# A nanobody against an RNA recognition motif

An aromatic phenylalanine ends the chain of this target, an RNA recognition motif from Oceanospirillales. The nanobody (VHH) meets that tail and a neighbouring β-sheet bearing both hydrophobic and acidic side chains. All structures here are computed, and every change in binding is a model's estimate rather than a measurement.

Target sequence: MNIILAGFTSDVTEAELRELLSRYAEVDELEIIPGDLPEQTVAILTVEASNAEAHWVSRRLTGLYWHGHSLRAYVSLF

Starting nanobody: DVQLQASGGGSVQAGGSLRLSCVASQNVSSFFAIGWYRQVPGSQRERVALIYGSNLIYAGSVEGRFTISRDNAKNSIYLQMNNLKPEDSAVYYCRAYKRDSYWGQGTQVTVSS

The two are predicted to dock like this:
């Protein structure tokens, strides 16, 4: 299942994201995708999860205030 | 349910060019991201080029030399590789992103000095 994480900026490292995400899910892959602007950076999270579990994780991450960032997360469209 | 077929690899001398193709079993506009990754034995796969929405993203090591493109009518993406270097030698894979991620089979690129 792919979850898209947004709301952070390009100064955030993969290690910082993995530390956060370890509290919410087992992440198989994490891939940071740069944007034209630092605030347009996203991460694609590959998780070993059911559809319901992936949506539950995305709801827990959405609105979370972390390292000065207000996070948004959603399960990718099929 | 998504099948990706990569082709166009081969052997070429340094400074040469190759064009890789990847044909998808679905409309390529149905993926939120699609692109090319490469792998040298003993290393992890690395992103070479990606179409993410309307954005084109390149690895720094290939920027200015490689060009990703898509042809929606042929359900295909391409990687034009110019000014090839021996360090570009790898197995190249296409990858598509939907609800799940999908890999194509690899195509070998070998660049000799």
């Amino acid at each position: 299942m792919n979850i898209i994480l947004a709301g952070f900026t390009s100064d955030v490292t993969e290690a910082e994201l993995r530390e956060l995400l370890s509290r919410y899910a087992e992440v198989d892959e994490l891939e940071i995708i740069p944007g034209d602007l630092p605030e347009q950076t996203v991460a694609i999270l590959t998780v070993e999860a059911s559809n319901a579990e992936a949506h539950w994780v995305s709801r827990r991450l959405t609105g979370l205030y972390w390292h000065g960032h207000s996070l948004r997360a959603y399960v990718s469209l099929f | 349910d998504v099948q990706l077929q990569a082709s166009g690899g081969g052997s070429v001398q340094a400074g040469g060019s190759l064009r890789l193709s990847c044909v998808a079993s679905q409309n390529v506009s149905s993926f939120f991201a699609i692109g090319w990754y490469r792998q040298v034995p003993g290393s992890q796969r690395e992103r070479v080029a990606l179409i993410y929405g309307s954005n084109l993203i390149y690895a720094g090591s290939v920027e200015g030399r490689f060009t990703i493109s898509r042809d929606n009518a042929k359900n295909s993406i391409y990687l034009q590789m110019n000014n090839l270097k021996p360090e570009d030698s790898a197995v190249y894979y296409c990858r598509a992103y939907k609800r799940d991620s999908y890999w194509g089979q690899g195509t070998q690129v070998t660049v000799s000095s």

Numbering runs sequentially along each chain, not by an antibody scheme. Every substitution is in the binder, and each design is made from and compared with the template, the best design so far.

## CDR3 and the ends of the target chain

What does R99→G do? Binder R99, in CDR3, rests against target M1 and pairs its backbone with target N2. Predicted binding is far weaker, and the model finds no reliable placement for the binder. Glycine can still form backbone hydrogen bonds, so the likely cost is lost side-chain packing or a floppier loop.

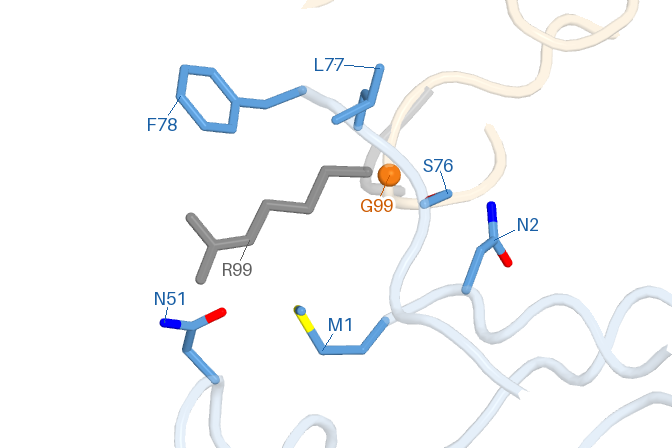
R99→G is laid onto the template's pose near target M1, N2 and F78, with the old side chain gray, the new one orange and target residues blue. Dashes in these pictures mark polar contacts in a single prediction; the description keeps to bonds found in a majority of the models.

How does F31→L + R95→K + K98→L fare? Binder F31, in CDR1, has no steady contact. In CDR3, R95 forms a salt bridge with target E29, while K98 lies against target F78 and hydrogen-bonds through its backbone to target N2 and S76. The design is predicted to bind worse. L31 makes no steady contact either, K95 keeps the bridge, and L98 keeps all but the S76 bond. That loss may matter, but no single substitution can be blamed.

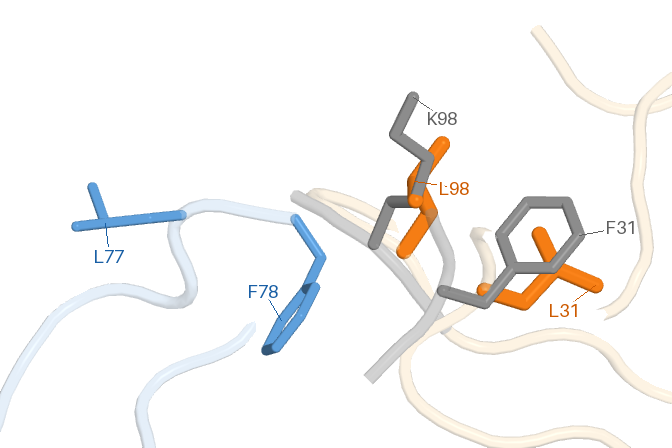
K98→L and F31→L are shown with target L77 and F78.

## The sheet and its adjoining loop

What follows from L50→I + I57→L + Y97→L? In CDR2, binder L50 grazes target I33 and I57 sits on target P34. Binder Y97 covers target I44 and hydrogen-bonds to target E31. The result is a large predicted loss, with no dependable pose. Leucine lacks tyrosine's ring and hydroxyl, a plausible cause, though the CDR2 swaps also change side-chain shape.

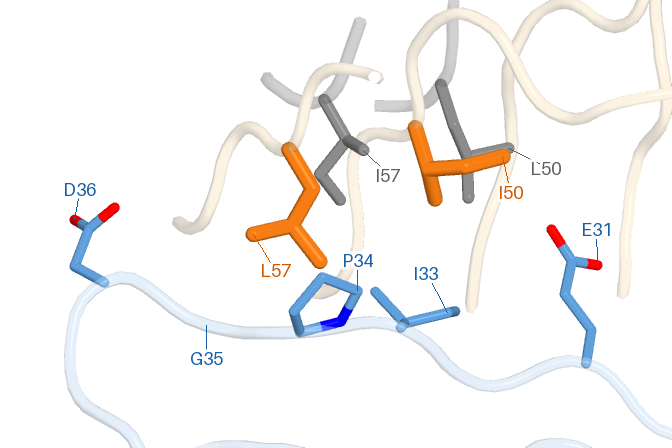
I57→L and L50→I appear with target E31, I33 and P34.

What about F31→L + A33→P + R95→K? Neither binder F31 nor A33, both in CDR1, touches the target steadily, and R95 pairs with target E29. Predicted binding is stronger, and this design becomes the template.

Binder P33 now sits on target I4 and I44, which binder F32 leaves, along with target S76. L31 reaches target F78, and K95 keeps the salt bridge. Elsewhere, binder L50 settles against target E31 and I33, and framework Y37 gains a hydrogen bond to target E29. Proline's rigid, nonpolar ring plausibly suits the two isoleucines. The other two substitutions also appeared in a poorer predicted binder, which points toward proline without isolating it.

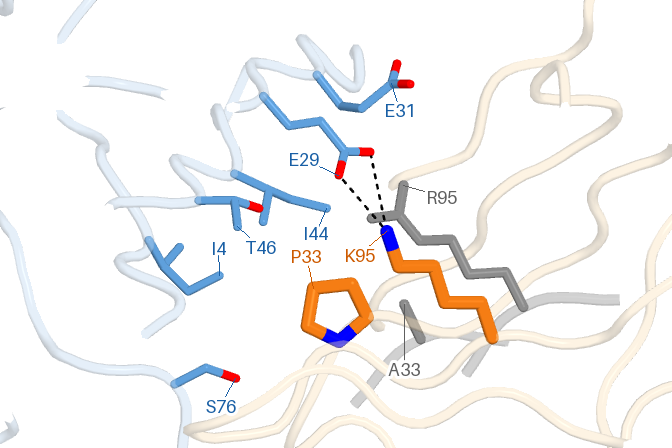
R95→K and A33→P are drawn with target I4, E29 and I44.

Where does S54→R + L56→F + I57→L + Y97→A lead? In CDR2, binder S54 brushes target D36, L56 pairs backbones with target P34, and I57 lies on target I33 and P34. Binder Y97 now touches target N2, E29 and I44, with hydrogen bonds to E29 and, through its backbone, S76. The design is predicted to bind much worse, and its position is uncertain. Alanine probably leaves a gap over the sheet, although the three CDR2 changes may contribute.

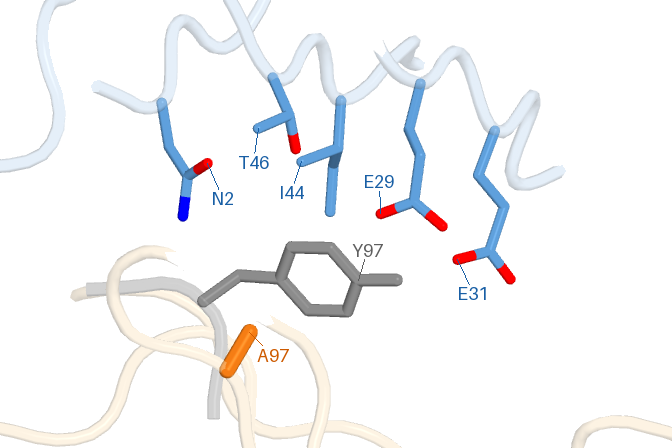
Y97→A is shown with target N2, E29 and I44.

How does the interface respond to L31→Y + L50→N + Y97→K + R99→S? Binder L31 touches target F78, L50 touches target E31 and I33, and Y97 covers target I44. Binder R99 lies against target M1 and V75 and pairs backbones with N2 and S76. Predicted binding is much weaker, with no trustworthy pose. Lysine might seem suited to the nearby glutamates, but this set probably gives up too much packing across the loops.

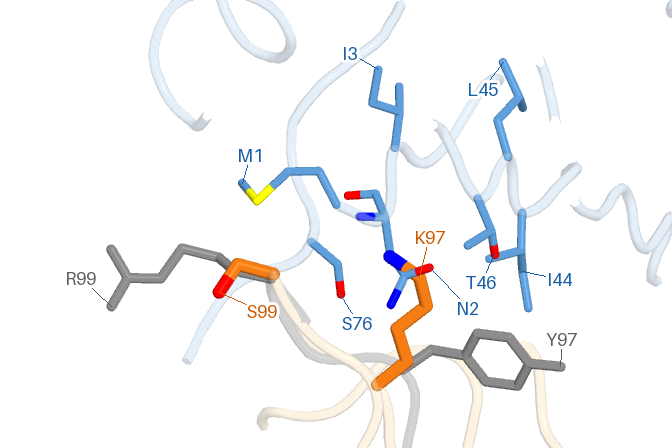
Y97→K and R99→S are overlaid on the template's pose near target M1, N2, I44 and S76.

What is the effect of N55→S + R99→Q + D100→G? Binder N55, in CDR2, hydrogen-bonds to the backbone of target I33, P34 and Q40. R99 contacts both ends of the target chain, and D100 only skims target M1 and N2. These substitutions are predicted to weaken binding greatly, leaving the pose unresolved. Serine may be too short to replace asparagine's bonds, and losing R99 is also suspect, given the result with glycine.

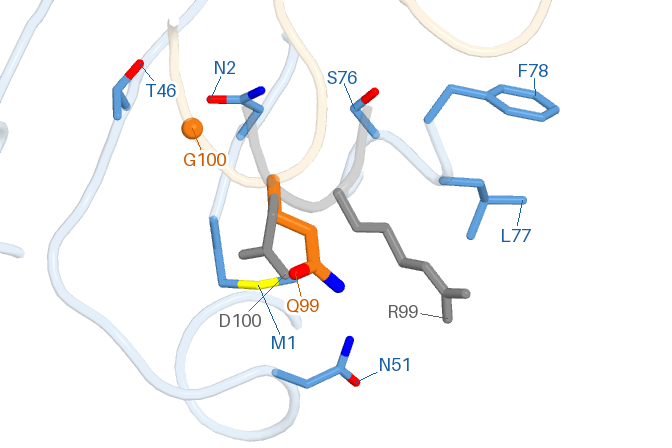
R99→Q and D100→G appear with target M1, N2 and S76.

And F32→L + Y52→W + I57→L + S101→L? Binder F32 lightly touches target S76 and L77. Y52, in CDR2, lies on target I4 and V42 and hydrogen-bonds to target Y74. I57 covers target I33 and P34, and S101, in CDR3, hydrogen-bonds to target N2. This is a far poorer predicted binder, which the model cannot place with confidence. Two hydrogen-bonding hydroxyls go at once, and tryptophan may be too bulky, but the effects cannot be separated.

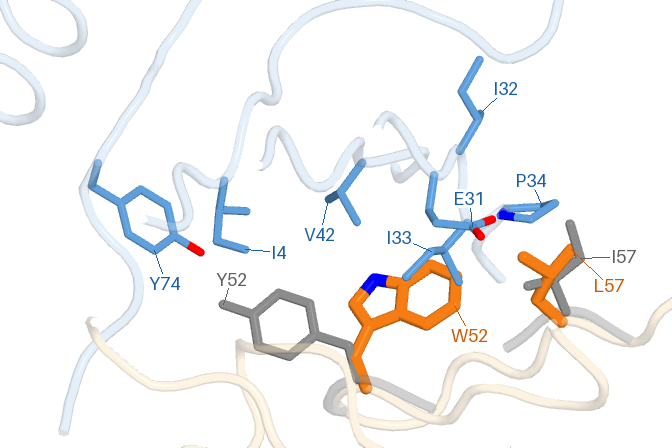
Y52→W and I57→L are laid onto the template's pose near target I4, P34, V42 and Y74.

## The target's tail and the sheet beside it

What happens with L31→F + F32→S + P33→A? These CDR1 residues respectively touch target F78, skim target S76 and L77, and cover target I4 and I44. A large predicted loss follows, without a settled pose. In the starting design, F32 covered those isoleucines when position 33 was alanine. With serine there, probably neither position can.

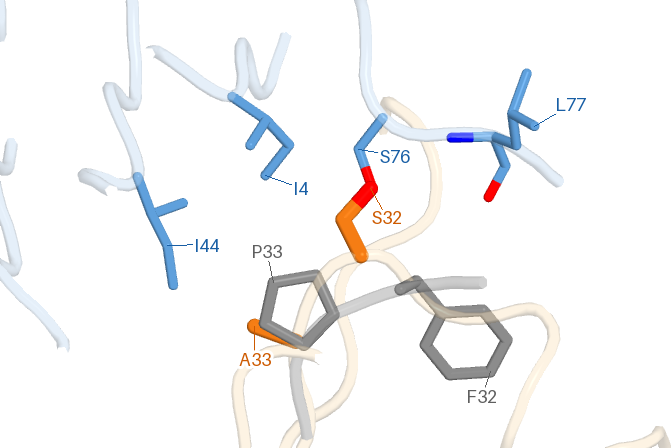
P33→A and F32→S are overlaid on the template's pose beside target I4, I44, S76 and L77.

What does K98→L do alone? Binder K98 lies against target F78 and hydrogen-bonds to its backbone, while its own backbone bonds to target N2. The substitution is predicted to strengthen binding and joins the template.

L98 keeps the N2 bond and the F78 packing. Binder R99 now also leans on F78, though it loses its backbone pairing with target S76. Leucine plausibly makes a better neighbour for an aromatic ring than charged lysine does. Yet it was part of a predicted loss when position 33 was alanine, so its benefit may depend on how CDR1 sits.

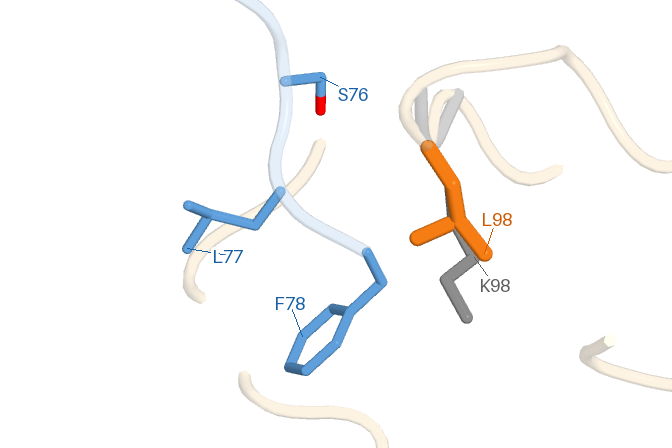
K98→L is drawn with target S76, L77 and F78.

How does L31→M + L50→E + L56→W compare? Binder L31 now touches target L77, L50 lies on target E31 and I33, and L56 pairs backbones with target P34. The design is predicted to bind far worse, with no convincing placement. A glutamate at position 50 would face target E31, making charge repulsion a likely cause, though the bulky tryptophan could add to it.

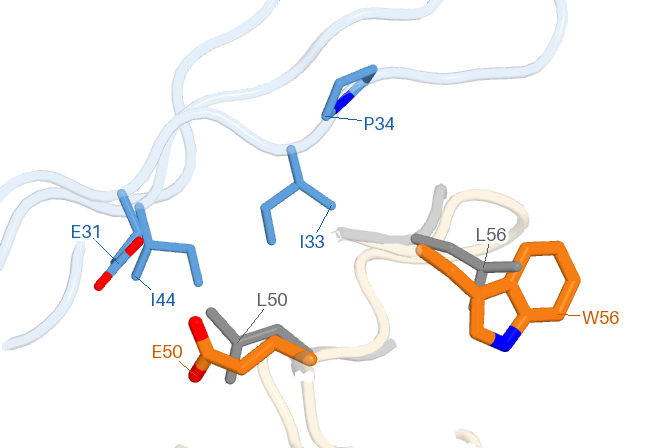
L50→E and L56→W are laid onto the template's pose near target E31, I33 and P34.

What comes of L31→F + P33→A + Y97→F + L98→K? Binder L31 touches target L77, P33 covers target I4 and I44, Y97 lies over I44 and bonds to target E29 and S76, and L98 meets target F78. Predicted binding is far weaker, and the pose shifts.

F31 only grazes target F78, and A33 has no steady contact, while binder F32 returns to target I4 and I44. F97 packs against target E31 and I44 without hydrogen bonds, and K98 regains its backbone bond to target S76. Binder L50 loses its packing, and Y37 its bond to target E29. The interface resembles the starting one, suggesting that the three reversions undo the newer arrangement. The missing hydroxyl's share is unclear.

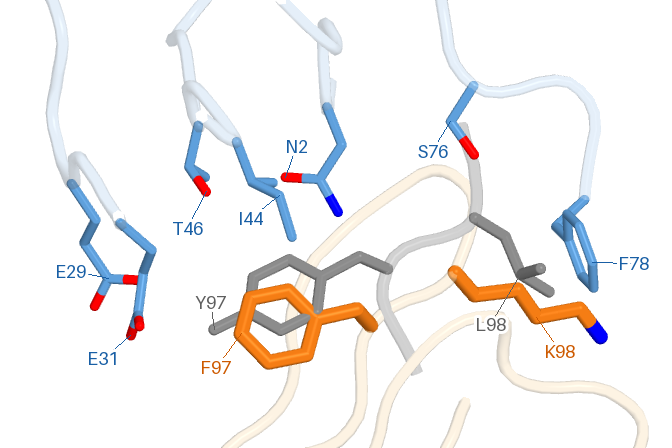
Y97→F and L98→K appear with target N2, E29, I44 and F78.

## Polar groups around the sheet

What does Y52→R change? Binder Y52 rests on target I4 and V42 and hydrogen-bonds to target Y74. This single substitution gives a large predicted loss and no reliable pose. Arginine can donate hydrogen bonds, but its flexible, charged side chain is probably a poor replacement for a ring on this hydrophobic patch.

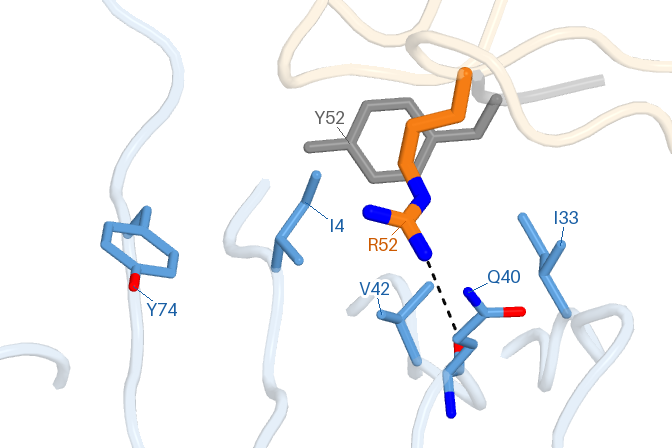
Y52→R is shown with target I4, V42 and Y74.

What about S101→T? Binder S101 hydrogen-bonds to target N2. Predicted binding is essentially unchanged, and the template keeps serine. Threonine makes the same bond, suggesting that its hydroxyl serves equally well and its extra methyl group adds little.

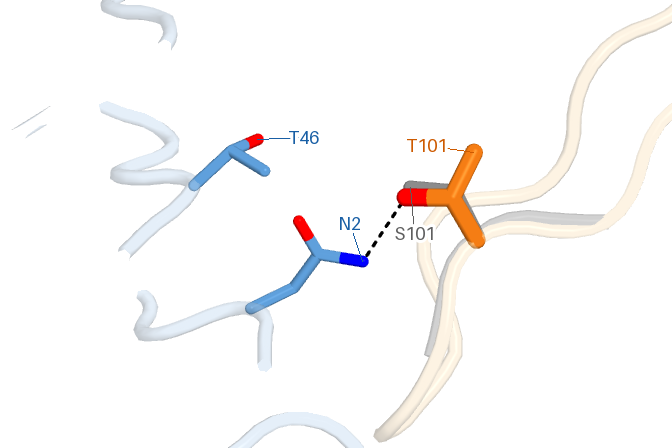
S101→T is drawn with target N2 and T46.

## CDR1 and CDR3 around the tail

How does F32→H + P33→A + K95→R + Y97→F fare? Binder F32 now touches target F78, P33 covers target I4 and I44, K95 pairs with target E29, and Y97 packs on I44 and bonds to E29. The design is a much poorer predicted binder with an uncertain pose. Arginine formed the salt bridge in the starting design, so reduced hydrophobic cover from CDR1 seems a likelier cause, perhaps together with the lost hydroxyl.

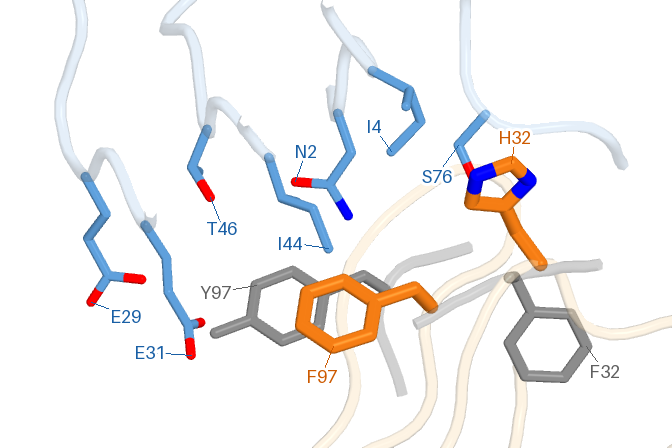
Y97→F and F32→H appear with target I4, E29, I44 and S76.

What results from L56→I + L98→V + S101→Q? Binder L56 pairs backbones with target P34, L98 lies against target F78, and both L98 and S101 hydrogen-bonds to target N2. The set is predicted to weaken binding sharply, and no firm pose emerges. Valine may be too short to reach F78, or glutamine too long for the space beside N2.

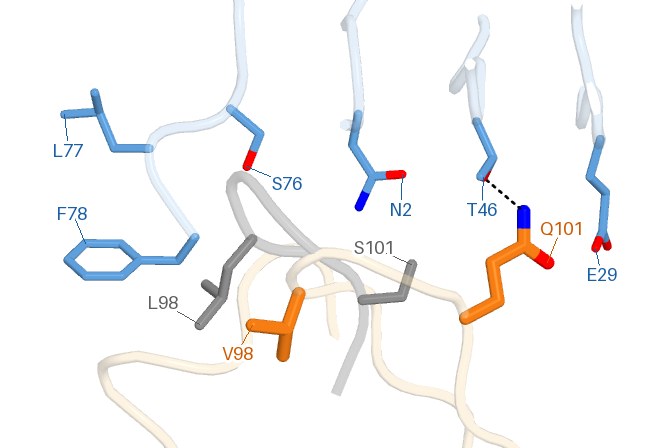
L98→V and S101→Q are shown with target N2 and F78.

Where does F32→I + L56→I + K95→R + D100→V lead? Binder F32 touches target F78, L56 pairs backbones with target P34, K95 bridges to target E29, and D100 skims target M1 and N2. The outcome is a predicted gain, and all four substitutions enter the template.

Binder I32 packs against target L77, while the other three keep their predecessors' contacts. Binder Y37 loses its hydrogen bonds to target E29 and E31, and Y97 loses its bond to E29. A better hydrophobic fit at the tail is possible, but the contacts do not clearly explain the gain, and no substitution can take sole credit.

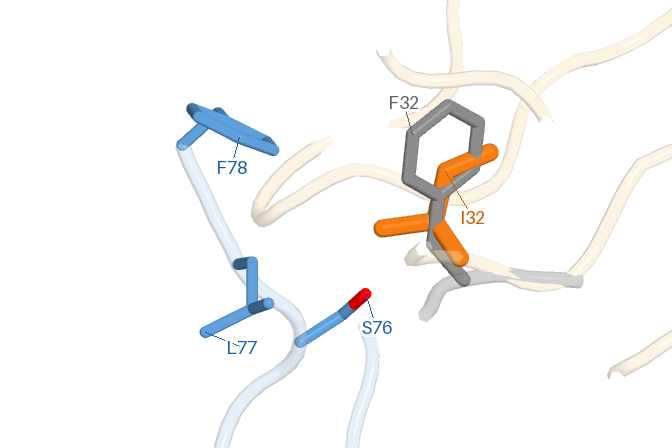
F32→I is drawn with target S76, L77 and F78.

What does I32→E + L98→K + R99→G do? Binder I32 touches target L77, and L98 touches target F78. Binder R99 lies against target M1, V75 and F78, pairs backbones with N2 and L77, and bonds to the backbone of F78. Predicted binding is far weaker, with no credible placement. Two charges replace nonpolar groups at the tail, and R99→G caused a large predicted loss by itself earlier, so all three may contribute.

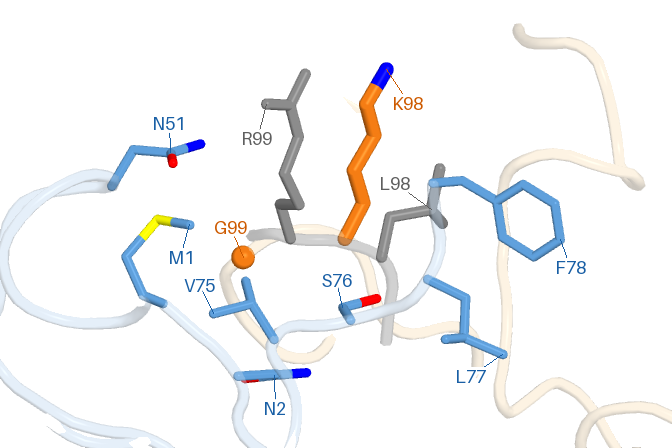
R99→G and L98→K appear with target M1, N2, V75, L77 and F78.

## What this target wants from a binder

The best design differs from the start by F31→L + F32→I + A33→P + L56→I + K98→L + D100→V, with position 95 back at arginine. It is predicted to bind far better than the starting nanobody, and its modelled interface is confident.

Final nanobody: DVQLQASGGGSVQAGGSLRLSCVASQNVSSLIPIGWYRQVPGSQRERVALIYGSNIIYAGSVEGRFTISRDNAKNSIYLQMNNLKPEDSAVYYCRAYLRVSYWGQGTQVTVSS

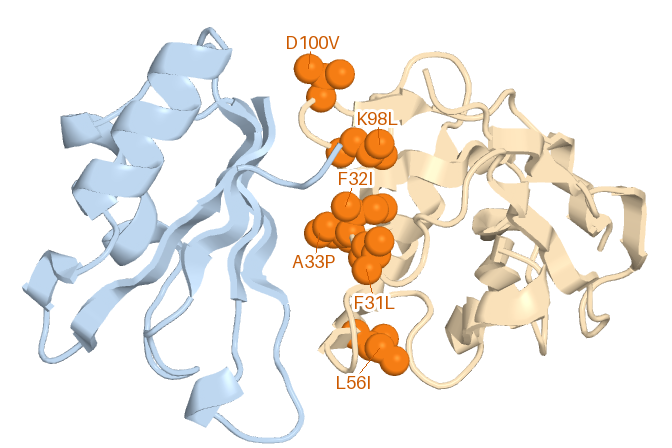
The whole final complex shows the target in pale blue and the binder in pale orange, with side chains that differ from the start as orange spheres.

The predictions favor hydrophobic cover for the sheet and tail. Binder P33 and Y97 lie over target I44, P33 and Y52 over target I4, and L50 and I57 over target I33. At the tail, aliphatic side chains at binder positions 31, 32 and 98 meet target L77 and F78. Single substitutions give the clearest support to tyrosine at 52, arginine at 99 and, in the P33 background, leucine at 98.

Around this packing, the predictions favor well-placed polar groups. Binder R47 pairs with target E31, and either arginine or lysine at 95 pairs with target E29. Binder N55 and the backbone at 56 hold the target loop around P34, while the backbone at 98 and 99 and a small hydroxyl side chain at 101 hold target N2.

The clearest things to avoid are glycine at binder position 99 and arginine at 52. Replacing Y97, removing P33, or putting polar side chains at 32 or 50 also accompanies large predicted losses, though always alongside other substitutions.